# Designing a minibinder against a FeoA-like domain

The target is a ferrous iron transporter FeoA-like domain-containing protein from Echinimonadaceae, possibly a single domain of it.

Target sequence: MTLDRLKPSQRAVVRAIDCNQPSRGKLMDMGVIPGATITYVRPAPYGKGCQIEVKSTQLMLRGDLAEAIEVQQA

The starting binder has 94 residues: QLKKFPHASPEDVRIAEKLAKEVKKLSKEMWANWEEPPFKVEVDGKTFIIDVIGIKIKDGKPRLALSVYEEGSNKSLASMDLSENGEVEVARVN

The site on the target includes a loop at C19–S23, a helix carrying K26 and M30, and a strand at T57–L61, followed by R62. Every structure and outcome here is computed, and none is confirmed by experiment.

Each step makes one or more replacements in the binder and is compared with the current lead, the best design so far.

## Step 1: I55F

Problem: What does the aromatic replacement I55F do in the binder's second strand?

Solution: The variant is expected to be a weaker binder and is dropped. I55 pairs backbone to backbone with target M60. With phenylalanine, the complex cannot be placed reliably, perhaps because the ring disturbs that strand pairing.

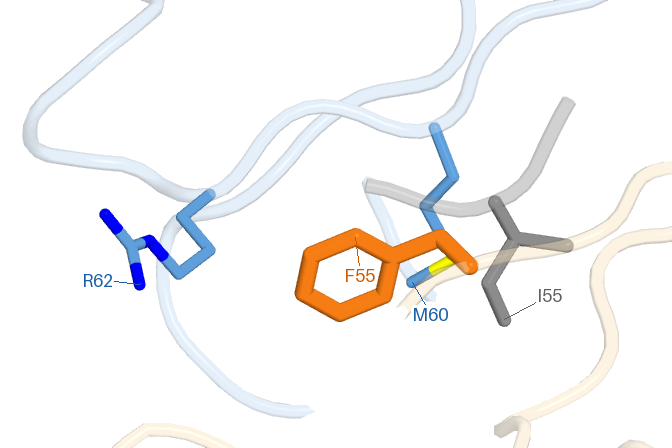
I55F near target M60 and R62, with the old side chain gray, the new one orange and target residues blue. Here and below, any dashes link polar atoms that lie close in one sampled model; the description keeps to bonds found in a majority of the models.

## Step 2: K56Q

Problem: How does K56Q, one position along, fare?

Solution: It scores above the current lead and is kept. K56 packs against target M30 and T57 but sits near the positive target K26. Neutral glutamine retains the M30 contact and probably relieves the repulsion. Binder I53 also gains a backbone hydrogen bond with target R62.

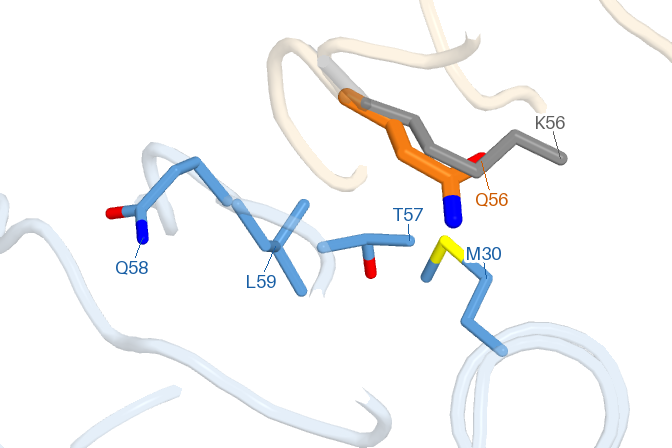
K56Q with target M30, T57, Q58 and L59.

## Step 3: V52N, I53L, G54R

Problem: What happens when V52N, I53L and G54R change the second strand together?

Solution: A far weaker binder is expected, with no dependable pose, so the lead stands. V52 and I53 bond to target R62 through their backbones, and I53 nestles among target S23, K26, L27, M30 and L65. G54 skims target L59 and M60, where arginine may not fit, but no single replacement can be blamed.

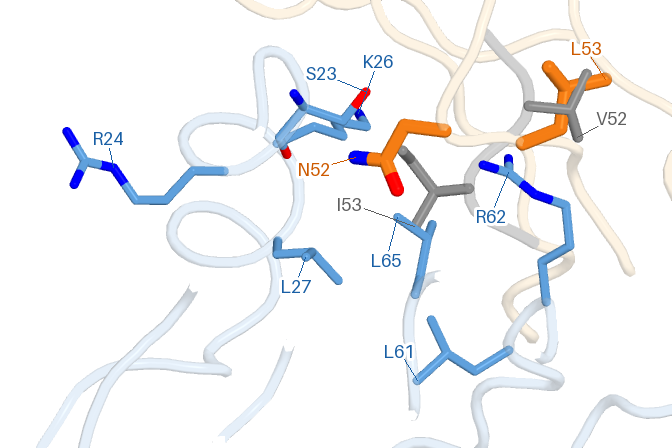
I53L and V52N laid onto the earlier pose, near target K26, L27, R62 and L65.

## Step 4: Y69I, R92H

Problem: What follows from Y69I in the third strand with R92H in the fifth?

Solution: The pair scores below the lead and is discarded. Isoleucine still rests on target P22, as tyrosine does. Histidine, shorter and mostly uncharged, loses R92's salt bridge to target D29. Either change could be responsible.

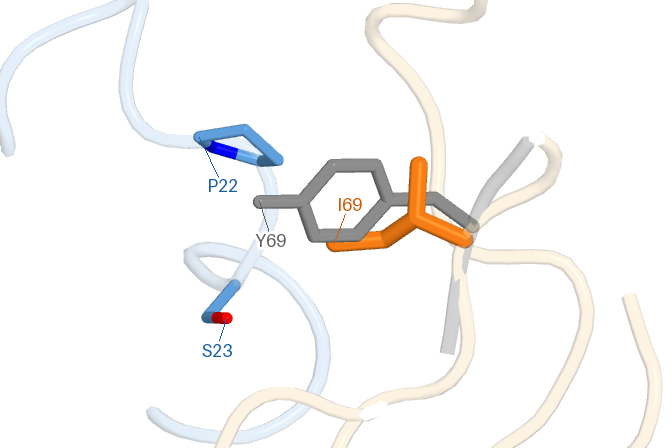
Y69I with target P22 and S23.

## Step 5: D81N

Problem: How does removing a charge with D81N, in the fourth strand, turn out?

Solution: It scores about level with the lead and is not adopted. The salt bridge to target K26 becomes a hydrogen bond, so a neutral polar partner seems sufficient here.

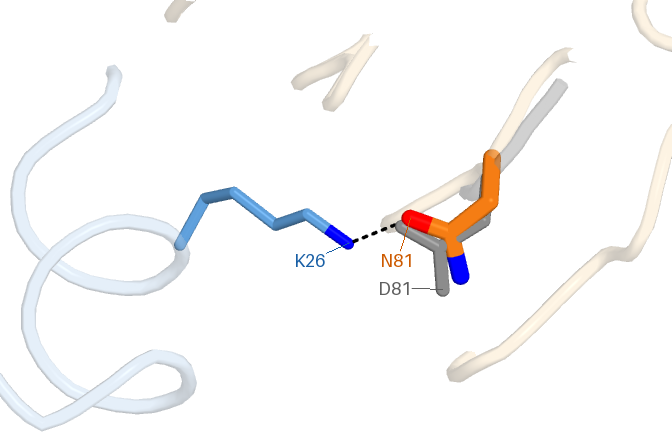
D81N with target K26.

## Step 6: F39Q

Problem: What does the polar replacement F39Q do in the first strand?

Solution: The design is expected to be a stronger binder and becomes the lead. Neither side chain touches the target consistently, and binder P37 loses its packing against target R62. The contacts do not explain the gain.

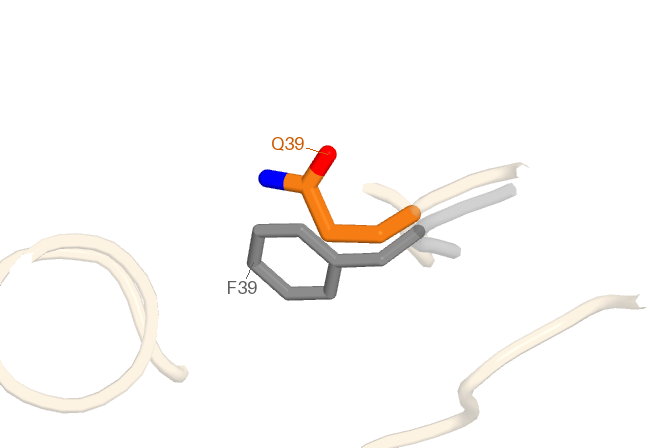
F39Q, with no target residue close enough to draw.

## Step 7: S79Y

Problem: How does the much larger side chain of S79Y fare in the fourth strand?

Solution: This variant scores above the lead and replaces it. Serine touches target K26 and hydrogen-bonds to target D29. Tyrosine lies against both and bonds to the backbone of target G25. Covering more of the helix plausibly helps, although I53's backbone bond to target R62 is lost.

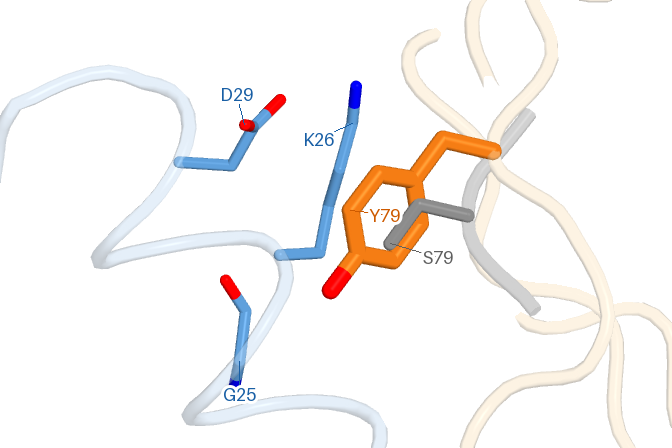
S79Y with target G25, K26 and D29.

## Step 8: E35Q, K61V, A91S

Problem: What comes of E35Q in a loop, combined with K61V and A91S in strands?

Solution: A stronger binder is expected, and all three carry forward. E35 leans on target R62, whereas Q35 hydrogen-bonds to the backbone of target Y46 and G49, a role that suits an amide. Binder position 61 has no lasting target contact either way, and S91 only grazes target K26. The new bonds are a plausible cause, but Q35 is not tested alone.

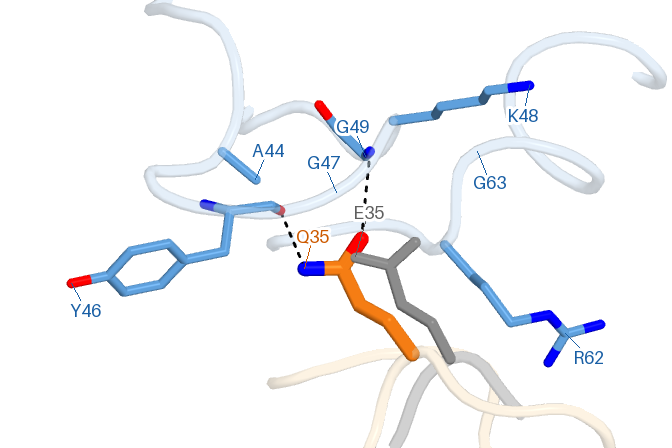
E35Q with target Y46, G47, K48, G49 and R62.

## Step 9: K75R

Problem: Does K75R, exchanging positive residues in a loop, matter?

Solution: The predicted outcome is essentially unchanged, and the lead stays. Both side chains only brush target P22, which probably leaves arginine little to add.

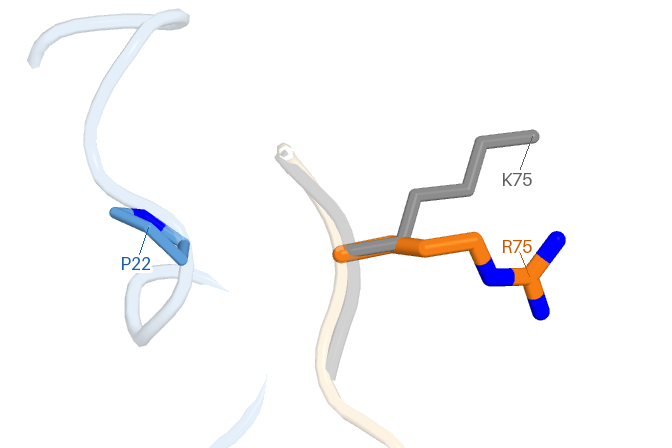
K75R with target P22.

## Step 10: L66K

Problem: What is the effect of L66K in the third strand?

Solution: It scores below the lead and is set aside. Both residues have only marginal contact with target K26. Lysine may bring unwelcome positive charge or disturb the binder's own packing, but the contacts do not settle this.

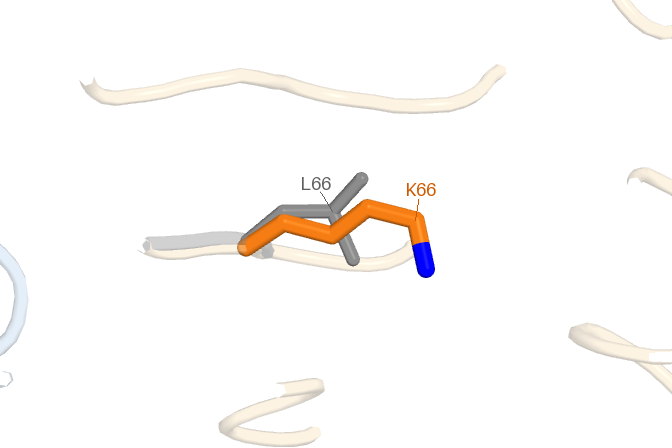
L66K, with no target residue near enough to show.

## Step 11: S76E

Problem: How does the acidic loop replacement S76E compare?

Solution: It scores roughly even with the lead and is not kept. Serine hydrogen-bonds to the backbone of target P22. Glutamate instead packs along target P22, S23 and G25 and bonds to the backbone of G25 and K26. The cost of stripping water from its charge may offset these extra contacts.

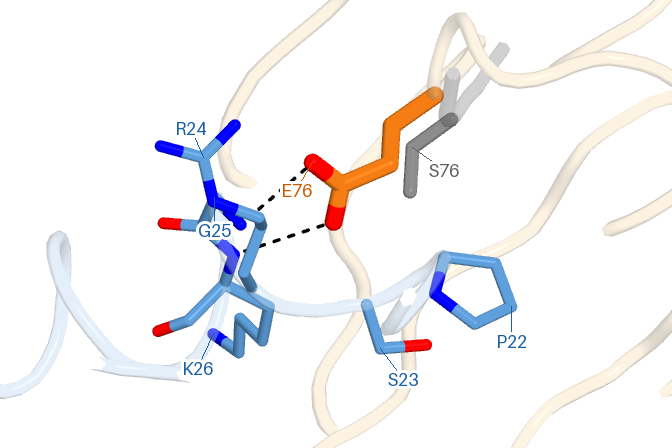
S76E with target residues P22 through K26.

## Step 12: Q35M, Q56N, R92L

Problem: What do Q35M, Q56N and R92L do together?

Solution: The result scores far below the lead, which stands. Methionine cannot reproduce Q35's hydrogen bonds to target Y46 and G49. N56 still meets target M30, while L92 loses an already faint contact with target D29. The missing bonds are a likely contributor, though not an isolated one.

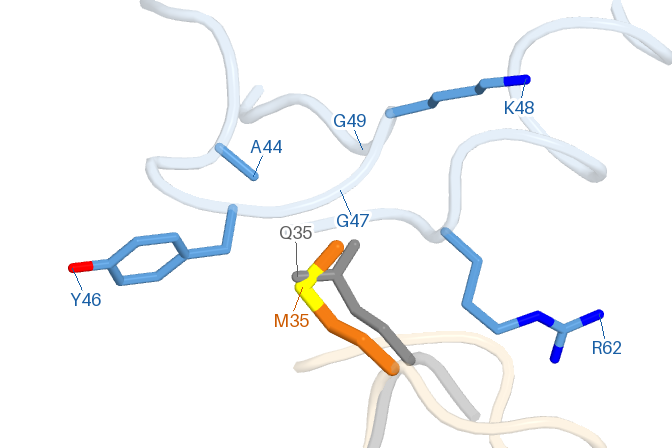
Q35M with target Y46, G47, K48, G49 and R62.

## Step 13: V52R, A65I

Problem: What happens when V52R and A65I enlarge two strand residues?

Solution: The variant is expected to be a weaker binder and is dropped. R52 keeps the backbone bond to target R62 but adds a like charge nearby. I65 reaches target K26 as well as M30, while binder I53 loses its M30 contact. Repulsion, crowding or both could explain the decline.

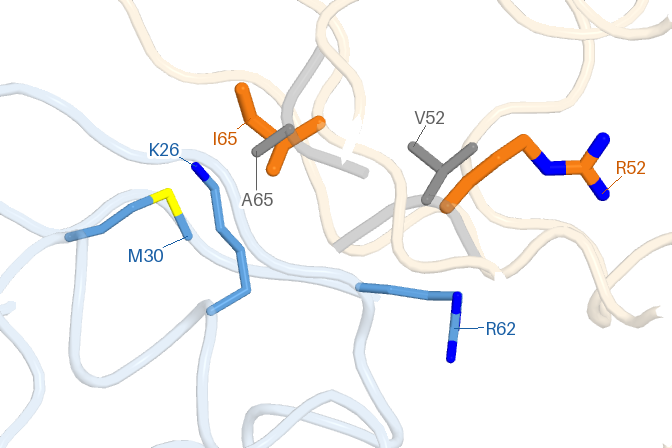
A65I and V52R with target K26, M30 and R62.

## Step 14: Q35M, Q56V

Problem: How does Q35M fare alongside Q56V?

Solution: A far weaker binder is expected, so neither is kept. M35 rests on target G47 without the glutamine's hydrogen bonds. V56 touches target M30, but binder I53 loses that contact. As in step 12, both glutamines change, so their contributions cannot be separated.

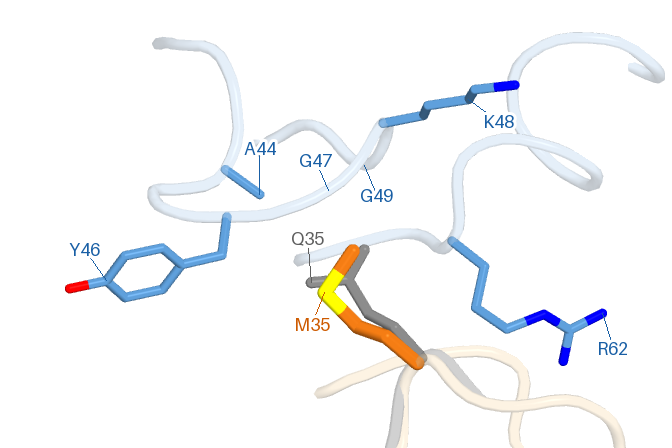
Q35M near target Y46, G47, G49 and R62.

## Step 15: V52T

Problem: What does the polar replacement V52T change?

Solution: It scores about the same as the lead, which remains. The backbone bond to target R62 persists. Threonine shares valine's small, branched shape, which suits a strand and may matter more here than polarity.

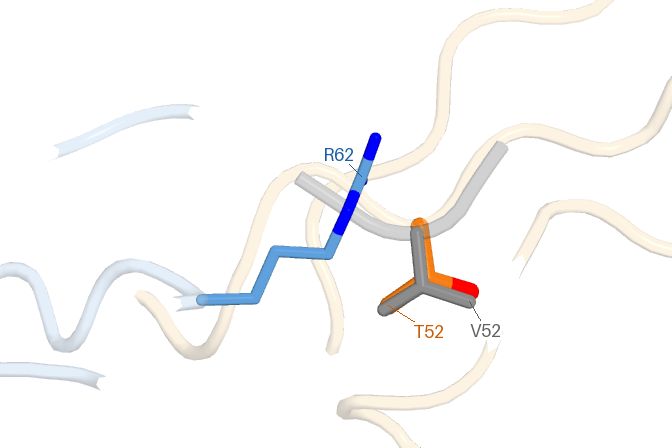
V52T with target R62.

## Step 16: S73M, Y79F

Problem: What results from S73M in a loop together with Y79F?

Solution: The pair scores above the lead and takes its place. F79 covers target G25, K26 and D29 just as Y79 does in the outgoing lead, so the hydroxyl appears dispensable. Position 73 hardly reaches target P22 either way, but neighboring binder N74 gains a hydrogen bond to the backbone of target C19 and packs against N20. Neither replacement earns the credit alone.

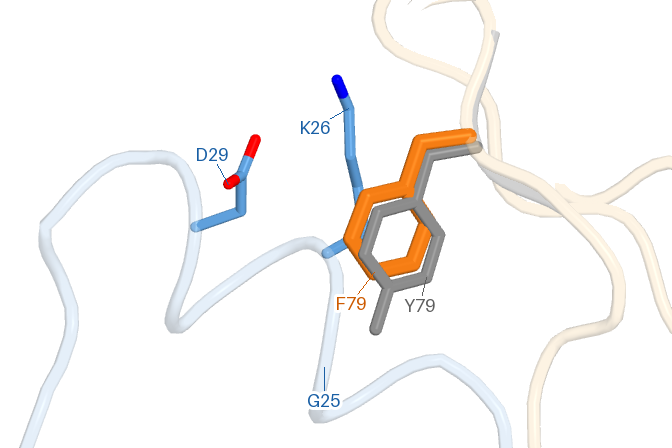
Y79F with target G25, K26 and D29.

## Step 17: Y69S

Problem: How does the smaller side chain of Y69S perform?

Solution: The design is expected to be a weaker binder and is discarded. Serine still touches target P22 but presumably covers less of the proline than an aromatic ring does. Elsewhere, binder Q35 loses hydrogen bonds to target K48 and G49.

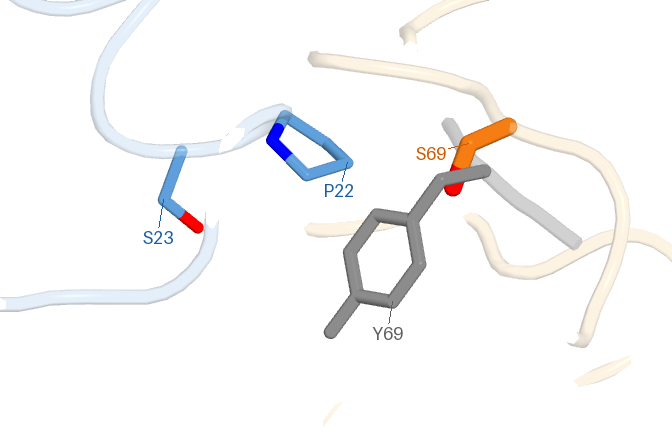
Y69S with target P22 and S23.

## Step 18: I55E, Y69W

Problem: What is the combined effect of I55E and Y69W?

Solution: They score far below the lead and are dropped. E55 still pairs with target M60, and W69 still lies on target P22. However, binder W34 loses contact with target L61 and R62, and Q35 loses its bond to target Y46. Glutamate may suit the strand poorly, or tryptophan may shift the fit.

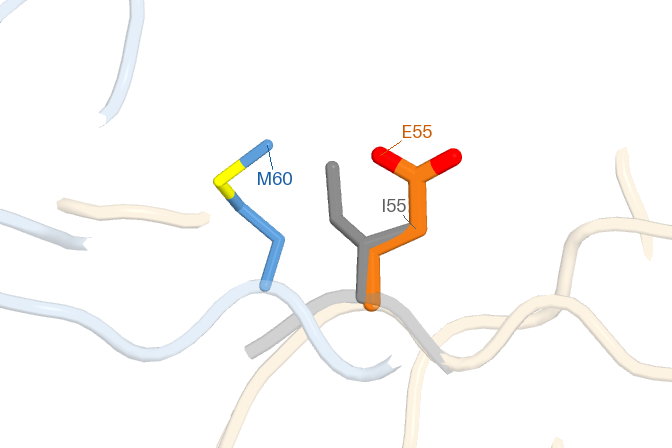
I55E with target M60.

## Step 19: V52Y

Problem: How does the aromatic replacement V52Y fare?

Solution: Expect a far weaker binder, leaving the lead unchanged. The backbone bond to target R62 survives, but binder N74 loses target C19 and N20, and binder S67 loses target K26. Since threonine is tolerated here, tyrosine's bulk is a plausible cause.

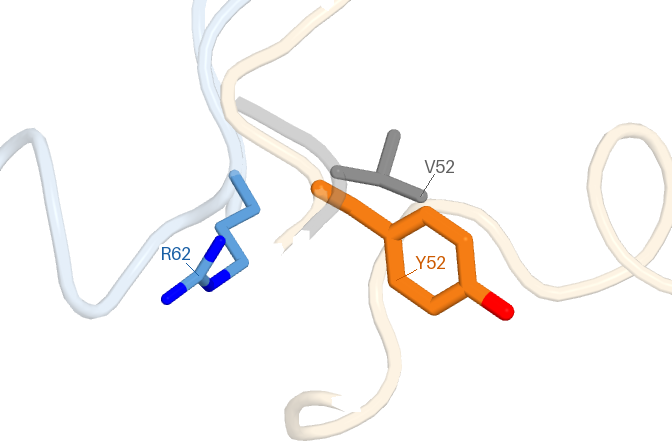
V52Y with target R62.

## The final design

The best design is the lead from step 16: QLKKFPHASPEDVRIAEKLAKEVKKLSKEMWANWQEPPQKVEVDGKTFIIDVIGIQIKDGVPRLALSVYEEGMNKSLAFMDLSENGEVEVSRVN

Relative to the start, it carries E35Q, F39Q, K56Q, K61V, S73M, S79F and A91S. It is expected to be a far stronger binder, and its interface is predicted with confidence.

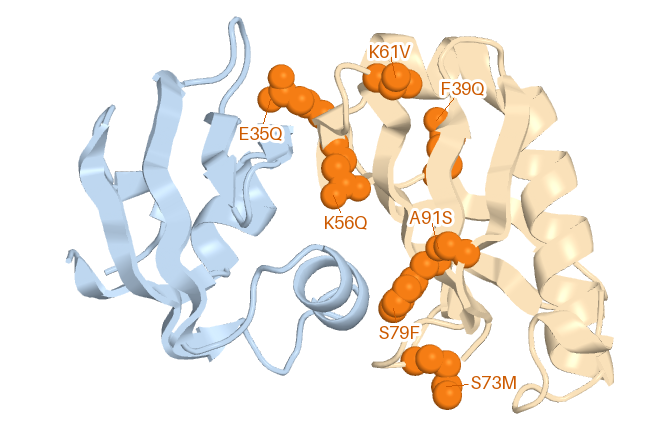
The final complex, with the target pale blue, the binder pale orange and side chains that differ from the start as orange spheres.

## What this target wants

The predictions favor a binder strand that pairs with the target's backbone, joining binder V52 and I53 to target R62, I55 to M60, and I57 to Q58. Position 52 suits a small, branched side chain, and isoleucine is the best tried at 55. Binder I53 supplies a hydrophobic contact with target L27, M30 and L65.

Against the target's helix, they favor neutral glutamine at binder position 56 and an aromatic ring at 79. Binder D81 and R92 form salt bridges with target K26 and D29, although asparagine serves about as well at 81.

Toward the target's loops, they favor tyrosine at binder position 69 over target P22. The best designs also have Q35 bonding to the backbone around target Y46–G49, though its effect is never isolated.

The predictions argue against aromatic bulk at binder positions 52 and 55, lysine at 56 or 66, serine at 69, and replacing the glutamines at 35 and 56 together. Extra contacts alone do not guarantee a predicted gain.